Q: The target is UPF0125 protein EXR86_15120 from a Gammaproteobacteria bacterium.

Target sequence: MARIDFIEVEIAYAEPSKQYSAQLRVPVGTTVRGVIERARLGEHFPAIDLATNQVGIFGELRDLDALVRAGDRVEIYRPVQCDPKVARRLRGRRIK

Starting minibinder sequence: SEFLIRKIRQELDIIVNQFEDKKFKRKARRIARKILKNPGDAEKYIDLADELADVMYEHLSKEKLQIALRNLYMVDGYVVQLLQ

The predicted pose of the binder on its target:
Amino acid sequence: MARIDFIEVEIAYAEPSKQYSAQLRVPVGTTVRGVIERARLGEHFPAIDLATNQVGIFGELRDLDALVRAGDRVEIYRPVQCDPKVARRLRGRRIK
Amino acid sequence: SEFLIRKIRQELDIIVNQFEDKKFKRKARRIARKILKNPGDAEKYIDLADELADVMYEHLSKEKLQIALRNLYMVDGYVVQLLQ
Repeated sequence: MARIDFIEVEIAYAEPSKQYSAQLRVPVGTTVRGVIERARLGEHFPAIDLATNQVGIFGELRDLDALVRAGDRVEIYRPVQCDPKVARRLRGRRIK
Repeated sequence: SEFLIRKIRQELDIIVNQFEDKKFKRKARRIARKILKNPGDAEKYIDLADELADVMYEHLSKEKLQIALRNLYMVDGYVVQLLQ
């Protein structure tokens, strides 16, 4: 019986009012894209579009084809709201 | 609650590390330390988080800002959990 080596990684996504994270076990050799696809985030967050959203690992941008390593946290970033007053208003609704 | 504080610290660390300029990195780190010293004070958190966001918008590139904002939203979420 062939053995498939797995690694544990995390995926994280956040909006001003909502965040999501999960642990995944993926085969060794899985890409950032592969982790995101396996997490099926598009079904819960239809605004995620890998053609436009940038991605990274622990705050560093990565290509979708980059390989993940055990313990990595894959992160999906959102386009920046240019007006900081609007961004502050969106954030402020959570605490109050 | 020790779990939530650890998560907050991890996210704030990533935010601080987005700053390349030593002066602004040090300013961001000071704000982050104040947040961690006042984990259950909603009023102080709001002011400190807004101050941190202002530093981020003023001194981070758009590329690094998108990264750091994700971390700040996570901190907001963990703080909400602490206050419950």

All structures and binding effects discussed here are predicted by computation, not measured.

Does predicted binding go up, down or stay flat after Gly77Glu in the binder?

A: Up. Gly77, on helix 4, only grazes the target's Gln19 and Arg94. Glutamate rests against Gln19 and forms a salt bridge with Arg94, which plausibly outweighs the loss of a backbone hydrogen bond between binder Tyr73 and that arginine. This mutant becomes the incumbent, the best design so far and the base for further substitutions.

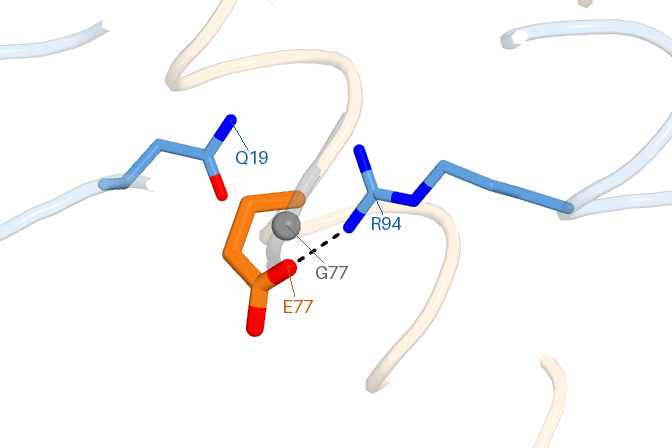
Gly77Glu beside target Gln19 and Arg94, with the old side chain gray, the new one orange and target residues blue. In every panel, a dashed line is a polar contact in that particular model; the discussion ignores those that don't recur across predictions.

Q: Might the Tyr73Phe mutant be expected to bind more poorly?

A: Yes, poorer binding is expected, so Tyr73 stays. Either ring on helix 4 lies against the target's Ala14, Glu15 and Pro16, so the contacts do not explain the drop. Phenylalanine lacks only the hydroxyl, which suggests that this spot prefers a side chain with a polar tip.

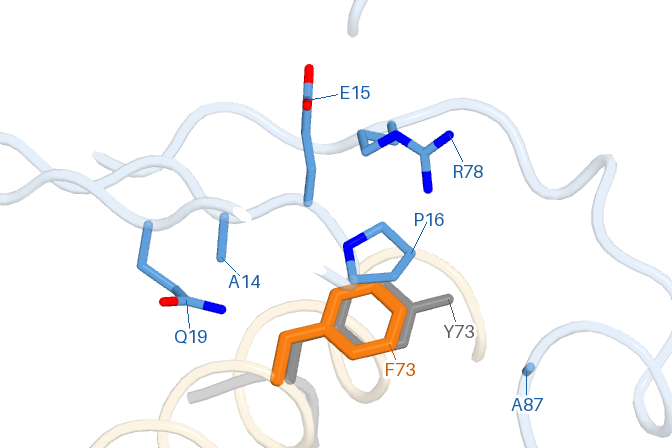
Tyr73Phe with target Ala14, Glu15, Pro16 and Arg78.

Q: Is the predicted effect of Arg70Thr on affinity positive, negative or null?

A: Positive. Arg70, on helix 4, touches the target's Ala14 and Tyr77 and pairs with its Glu75, but also brings a positive charge close to target Arg73. Threonine keeps only the Tyr77 contact, and relief from repulsion may be worth more than the lost salt bridge. Elsewhere, binder Lys7 gains a salt bridge to target Glu10, and binder Tyr73 a backbone hydrogen bond to target Gln19. Thr70 joins Glu77 in the incumbent.

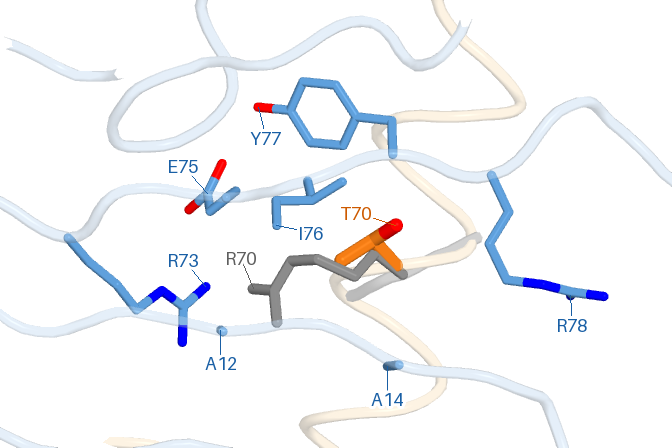
Arg70Thr among target Ala14, Arg73, Glu75 and Tyr77.

Q: Up, down or flat: modelled binding after Glu11Asp?

A: Flat. Aspartate is a carbon shorter, yet it still reaches from helix 1 to form the salt bridge with target Arg73, so either acid seems to serve. The incumbent is unchanged.

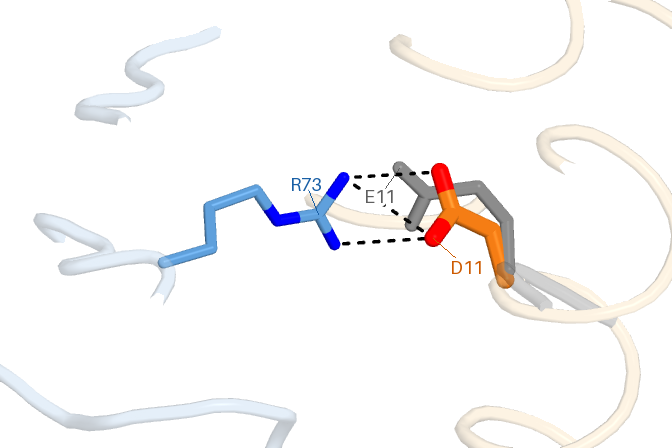
Glu11Asp opposite target Arg73.

Q: Would a mutant combining Tyr45Leu, Lys62Leu, Glu63Tyr and Leu65Val be expected to bind more poorly?

A: Yes, far poorer binding is expected, and none is kept. On helix 3, Leu45 gives up the tyrosine's packing against target Ile95. On helix 4, Val65 draws back from target Val80 while Leu62 settles against it, and Tyr63 keeps the contact with target Leu61 and adds a hydrogen bond to target Gln54. Binder Asp50 also loses its salt bridge to target Arg88. The losses apparently outweigh the gains, but no single substitution can be blamed.

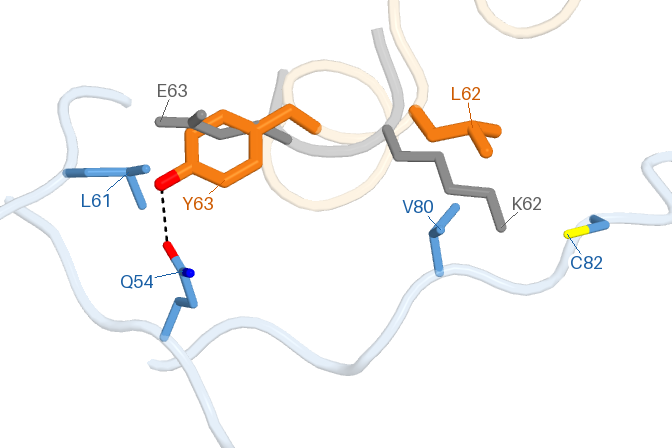
Glu63Tyr and Lys62Leu with target Gln54, Leu61, Val80 and Cys82.

Q: Taken together, do Ile14Thr, Gln18Glu, Ala49Ser and Val80Ile have a positive, negative or null effect on predicted affinity?

A: Negative, so the incumbent stands. On helix 1, the smaller, more polar Thr14 loses most of isoleucine's contact with target Phe58, and Glu18 loses glutamine's hydrogen bond to the backbone of target Gly59. Ser49 gains a hydrogen bond to target Arg91, while Ile80 meets target Arg94 and Ile95 as valine does. A loosened helix 1 is a plausible cause, though it is not isolated.

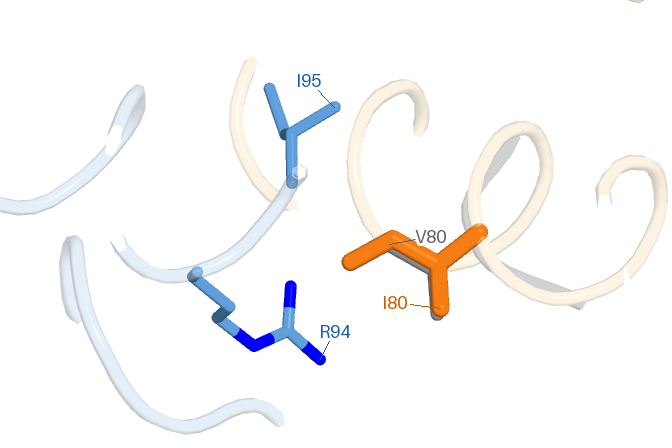
The binder's Val80Ile beside target Arg94 and Ile95.

Q: Where does computed binding go after Asp13Glu, Pro39Ala, Thr70Arg and Glu77Gly: up, down or flat?

A: Down, and the set is dropped. Binder positions 13 and 39 have no lasting contact with the target before or after. The other substitutions undo the earlier gains: Arg70 again pairs with target Glu75 near the like charge of target Arg73, and Gly77 trades the salt bridge with target Arg94 for a backbone hydrogen bond to target Gln19. These reversals are the likelier cause.

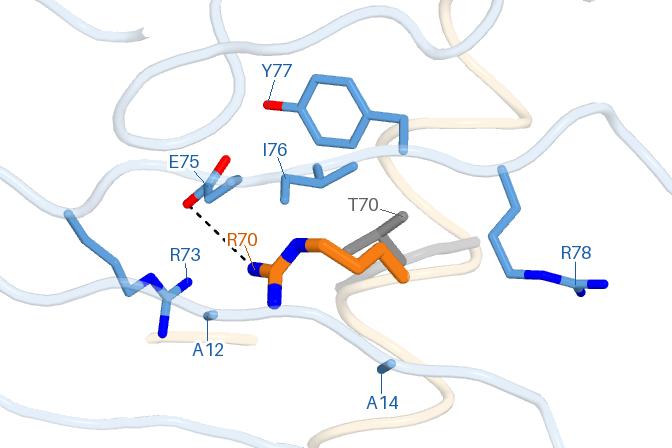
Thr70Arg with target Arg73, Glu75 and Tyr77.

Q: Might Leu65Phe be expected to weaken binding?

A: Yes, much weaker binding is predicted, and Leu65 stays. Both side chains reach from helix 4 to target Val80, and although binder Tyr73 loses its backbone hydrogen bond to target Gln19, the contacts hardly explain so large a fall. The rigid, bulkier ring may fit this space poorly.

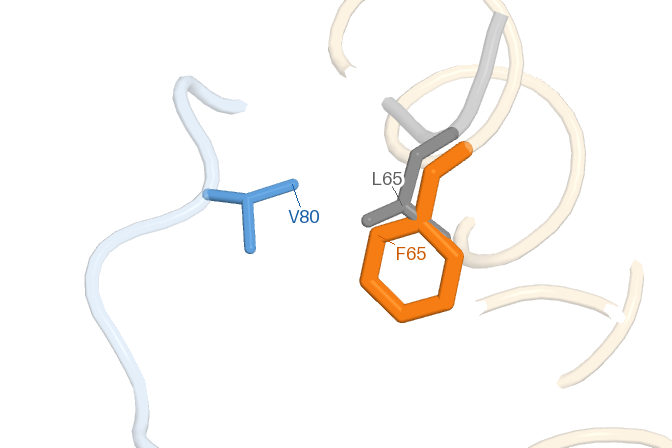
Leu65Phe next to target Val80.

Q: Is the modelled effect of Met74Gly on affinity positive, negative or null?

A: Negative, so the incumbent keeps Met74. Methionine covers the target's Ala14 and Gln19, which glycine scarcely reaches. Glycine also tends to destabilize helices, so both lost packing and a less steady helix 4 may contribute. New hydrogen bonds from binder Thr70 and Asn71 apparently do not compensate.

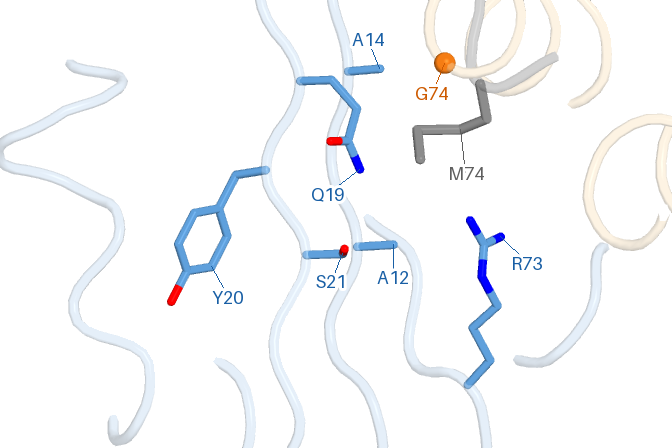
Met74Gly facing target Ala12, Ala14 and Gln19.

Q: Up, down or flat: predicted binding after Glu11Asp, Asn71Ala, Met74Leu and Glu77Gly?

A: Up, and all four enter the incumbent. Leu74 keeps methionine's contacts with target Ala14 and Gln19 and also reaches target Ala12. Asp11 preserves the salt bridge to target Arg73, Ala71 sheds faint contacts with target Arg73 and Glu75, and Gly77 gives up the salt bridge to target Arg94. Fuller coverage of the nonpolar alanine patch is a reasonable explanation, but the gain belongs to the set and does not show that removing Glu77 helps.

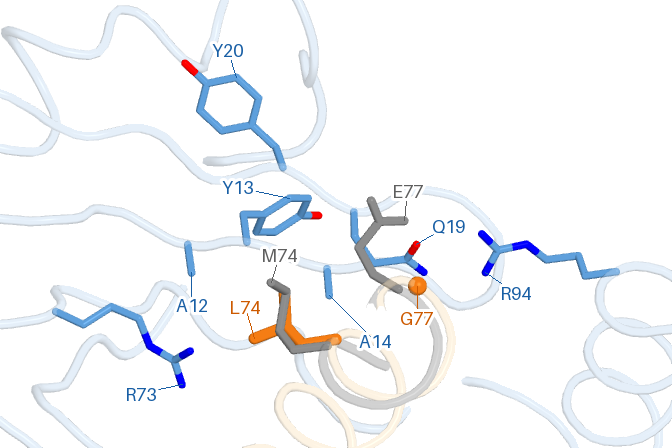
Met74Leu and Glu77Gly with target Ala12, Ala14, Gln19 and Arg94.

Q: Should the Glu63Gln mutant be expected to bind more poorly?

A: No; predicted binding is similar. Acid and amide both lean from helix 4 onto target Leu61, suggesting that the charge matters little here. Glu63 stays.

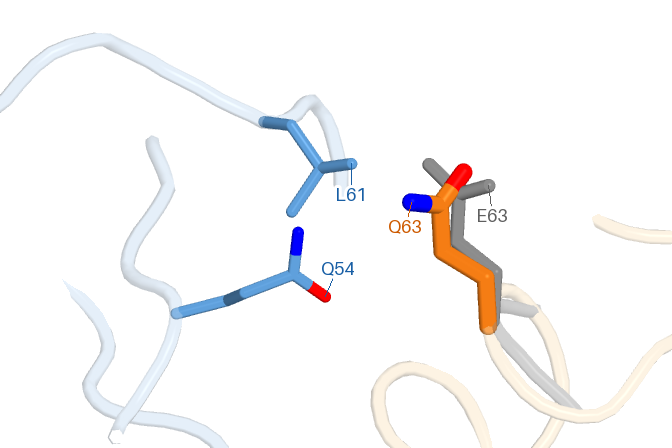
Glu63Gln near target Gln54 and Leu61.

Q: Is Ile46Leu positive, negative or null for computed affinity?

A: Null. Ile46, on helix 3, touches target Ile95 and Lys96, whereas leucine holds only Ile95. That hydrophobic contact may be enough, and the incumbent remains as it is.

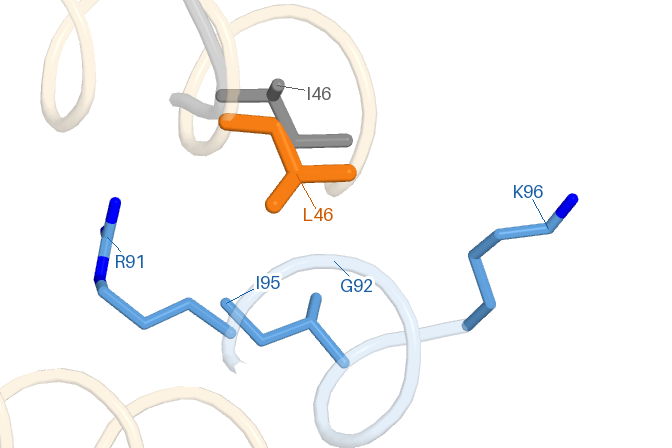
Ile46Leu with target Arg91, Gly92, Ile95 and Lys96.

Q: Does predicted binding rise, fall or stay flat with Tyr73Glu?

A: It stays flat, and Tyr73 is retained. Glutamate loses the contact with target Ala14 but still meets target Glu15 and Pro16. It gains a salt bridge to target Arg78, and the backbone hydrogen bond moves from target Gln19 to Arg94. The charge pair may offset the missing ring, which fits the idea that a polar tip suits this position.

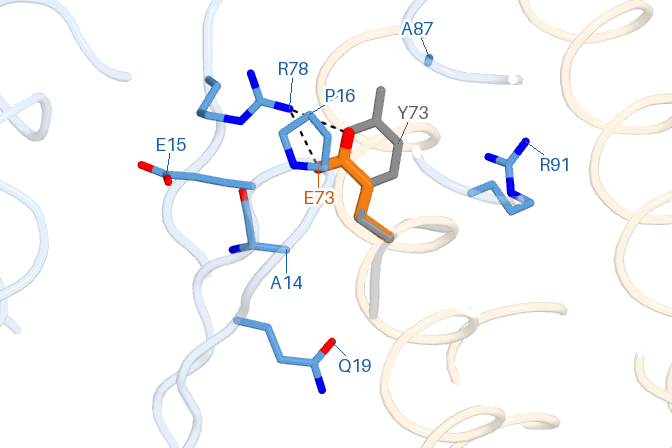
Tyr73Glu among target Ala14, Glu15, Pro16, Gln19 and Arg78.

Q: Might poorer binding be expected from Ala42Glu?

A: No; it is expected to be much the same. Alanine on helix 3 just brushes target Ile95, and the longer glutamate lies against it. Packing slips elsewhere, including that of binder Leu69 on target Val80, so the changes may cancel. The substitution is not kept.

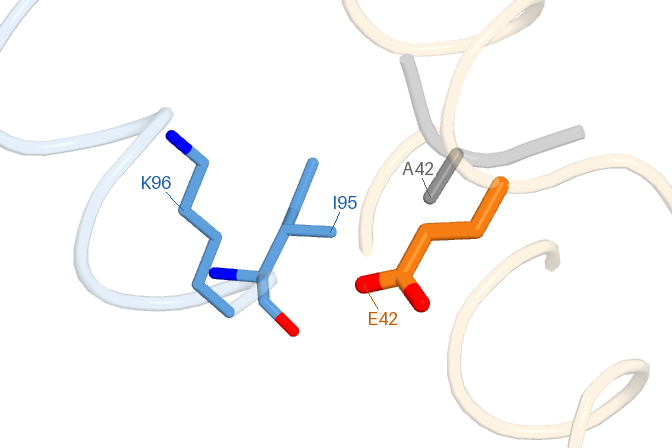
Ala42Glu beside target Ile95 and Lys96.

Q: Positive, negative or null: the predicted effect of Ala49Gln on affinity?

A: Null. Ala49, on helix 3, sits against target Arg91, while glutamine finds no stable partner on the target. Binder Tyr57 picks up contacts with target Ala87, Arg88 and Arg91, perhaps making up the difference. The incumbent keeps alanine.

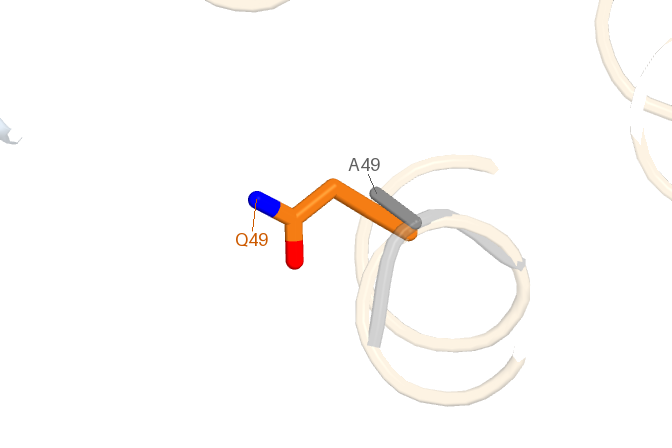
Ala49Gln, with the old binder overlaid on the new pose.

Q: Is modelled binding up, down or flat after Gln10Phe?

A: Flat, so Gln10 stays. Glutamine on helix 1 already touches target Phe58, and the ring keeps that contact and extends to target Arg73. Binder Tyr73 meanwhile loses its backbone hydrogen bond to target Gln19. The added hydrophobic surface brings no evident net benefit.

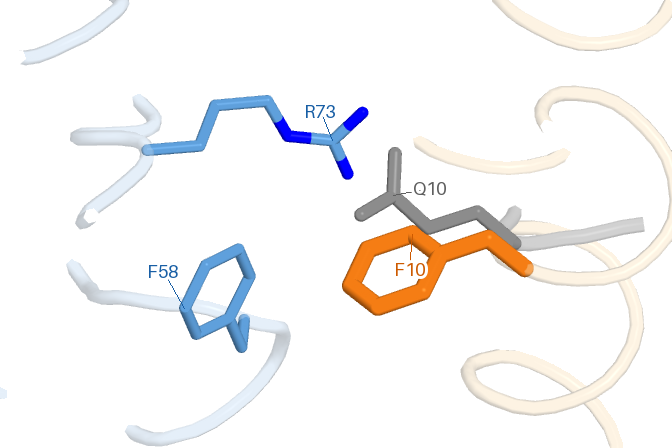
Gln10Phe with target Phe58 and Arg73.

Q: Might a mutant with Gln10Asn, Tyr57Phe, Thr70Arg and Leu83Ile be expected to bind more poorly?

A: Yes, poorer binding is predicted, and the incumbent holds. Asn10 falls short of target Phe58, Phe57 keeps target Pro84 and adds target Val80, and position 83 still only skims target Ile95. Arg70 retains target Tyr77 and hydrogen-bonds to the backbone of target Ala14. Arginine here again accompanies a poorer result, but the close approach to target Arg73 is absent this time, so that repulsion cannot be assumed and the cause stays unresolved.

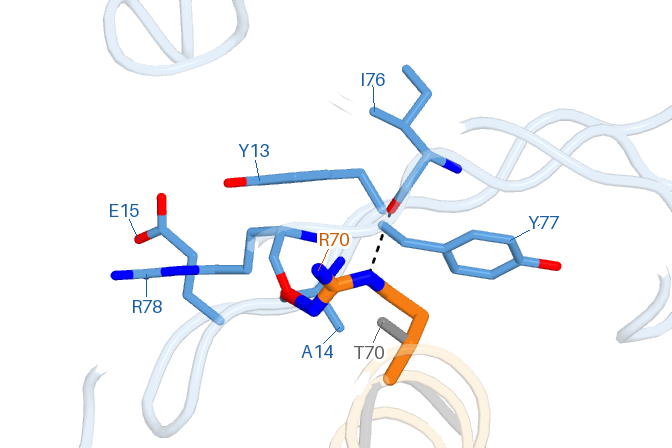
Thr70Arg near target Ala14, Tyr77 and Arg78.

Q: Is the combined effect of Glu43Asp, Leu65Val, Leu72Phe and Asp76Asn on predicted affinity positive, negative or null?

A: Null, and none is carried forward. Asn76 loses aspartate's salt bridge and packing with target Arg91. Asp43 and Phe72 lose marginal contacts with target Lys96 and Arg91 respectively, while Val65 still meets target Val80. The contacts do not explain why these losses cost so little, but in this combination valine is tolerated at 65 and the Asp76 salt bridge appears dispensable.

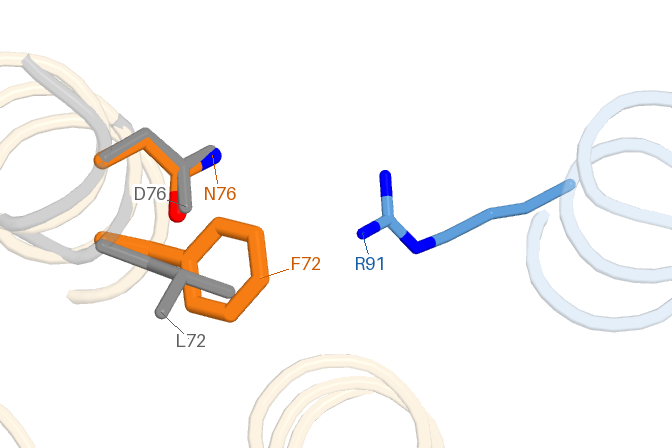
Asp76Asn and Leu72Phe near target Arg91, with the old binder overlaid on the new pose.

Q: Up, down or flat: computed binding after Leu69Phe?

A: Flat, and Leu69 stays. Either side chain on helix 4 rests on target Val80, though with the ring present binder Leu65 loses its own contact there. Binder Asp47 gains a salt bridge to target Arg88 as binder Asp50 loses its bridge to target Arg91, possibly an even trade.

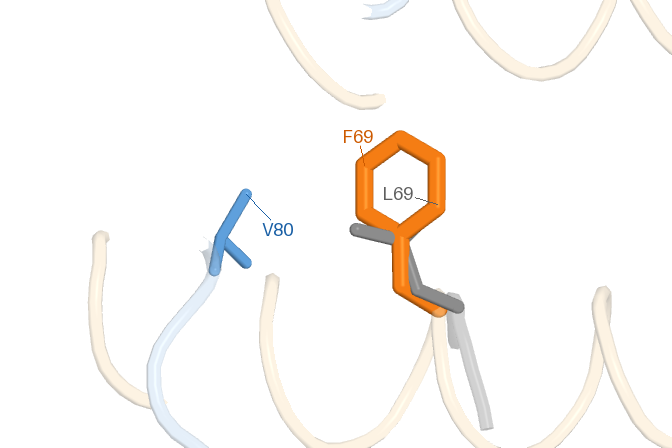
Leu69Phe beside target Val80.

Q: Which design is best overall?

A: The incumbent carrying Glu11Asp, Arg70Thr, Asn71Ala and Met74Leu, with position 77 back at its original glycine. It is predicted to bind far better than the starting design, and its interface is modelled with confidence.

Final sequence: SEFLIRKIRQDLDIIVNQFEDKKFKRKARRIARKILKNPGDAEKYIDLADELADVMYEHLSKEKLQIALTALYLVDGYVVQLLQ

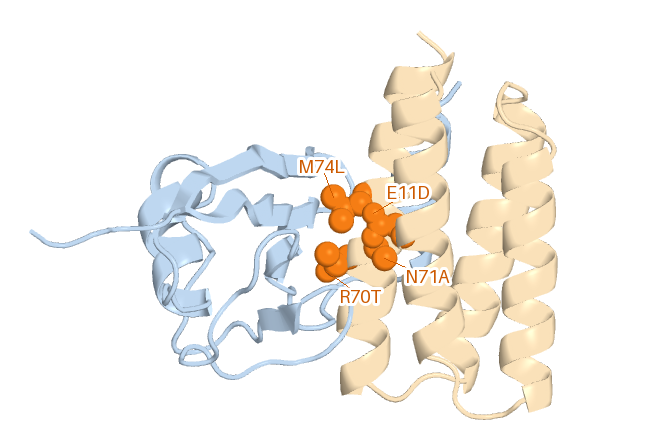
The whole final complex, with the target pale blue, the binder pale orange and side chains that differ from the start as orange spheres.

Q: What does this target want from a binder?

A: Along helix 4, the predictions favor close packing by modestly sized side chains. That means threonine rather than arginine at 70, sharing target Tyr77 with binder Gln66 and Ile67, and a hydrophobic residue such as leucine at 74, over target Ala12 and Ala14. Leucines at 65 and 69 suit target Val80, and binder position 73 does well with a polar tip, either tyrosine or glutamate.

On helices 1 and 3, the favored designs keep Ile14 against target Phe58, Gln18 bonded to the backbone of target Gly59, and Tyr45 and an aliphatic residue at 46 against target Ile95. Acids face the target's arginines, with binder position 11 at Arg73, Asp50 and Asp54 at Arg88, and Asp50 also at Arg91, though most of these contacts are never tested alone. Glutamate at binder position 77 helps as a single substitution but is not required.

The predictions disfavor phenylalanine at binder positions 65 and 73, glycine at 74, arginine at 70, and combinations that strip packing from Ile14 or replace Tyr45. Extra bulk at 10, 42, 49 or 69 is tolerated but brings no predicted gain.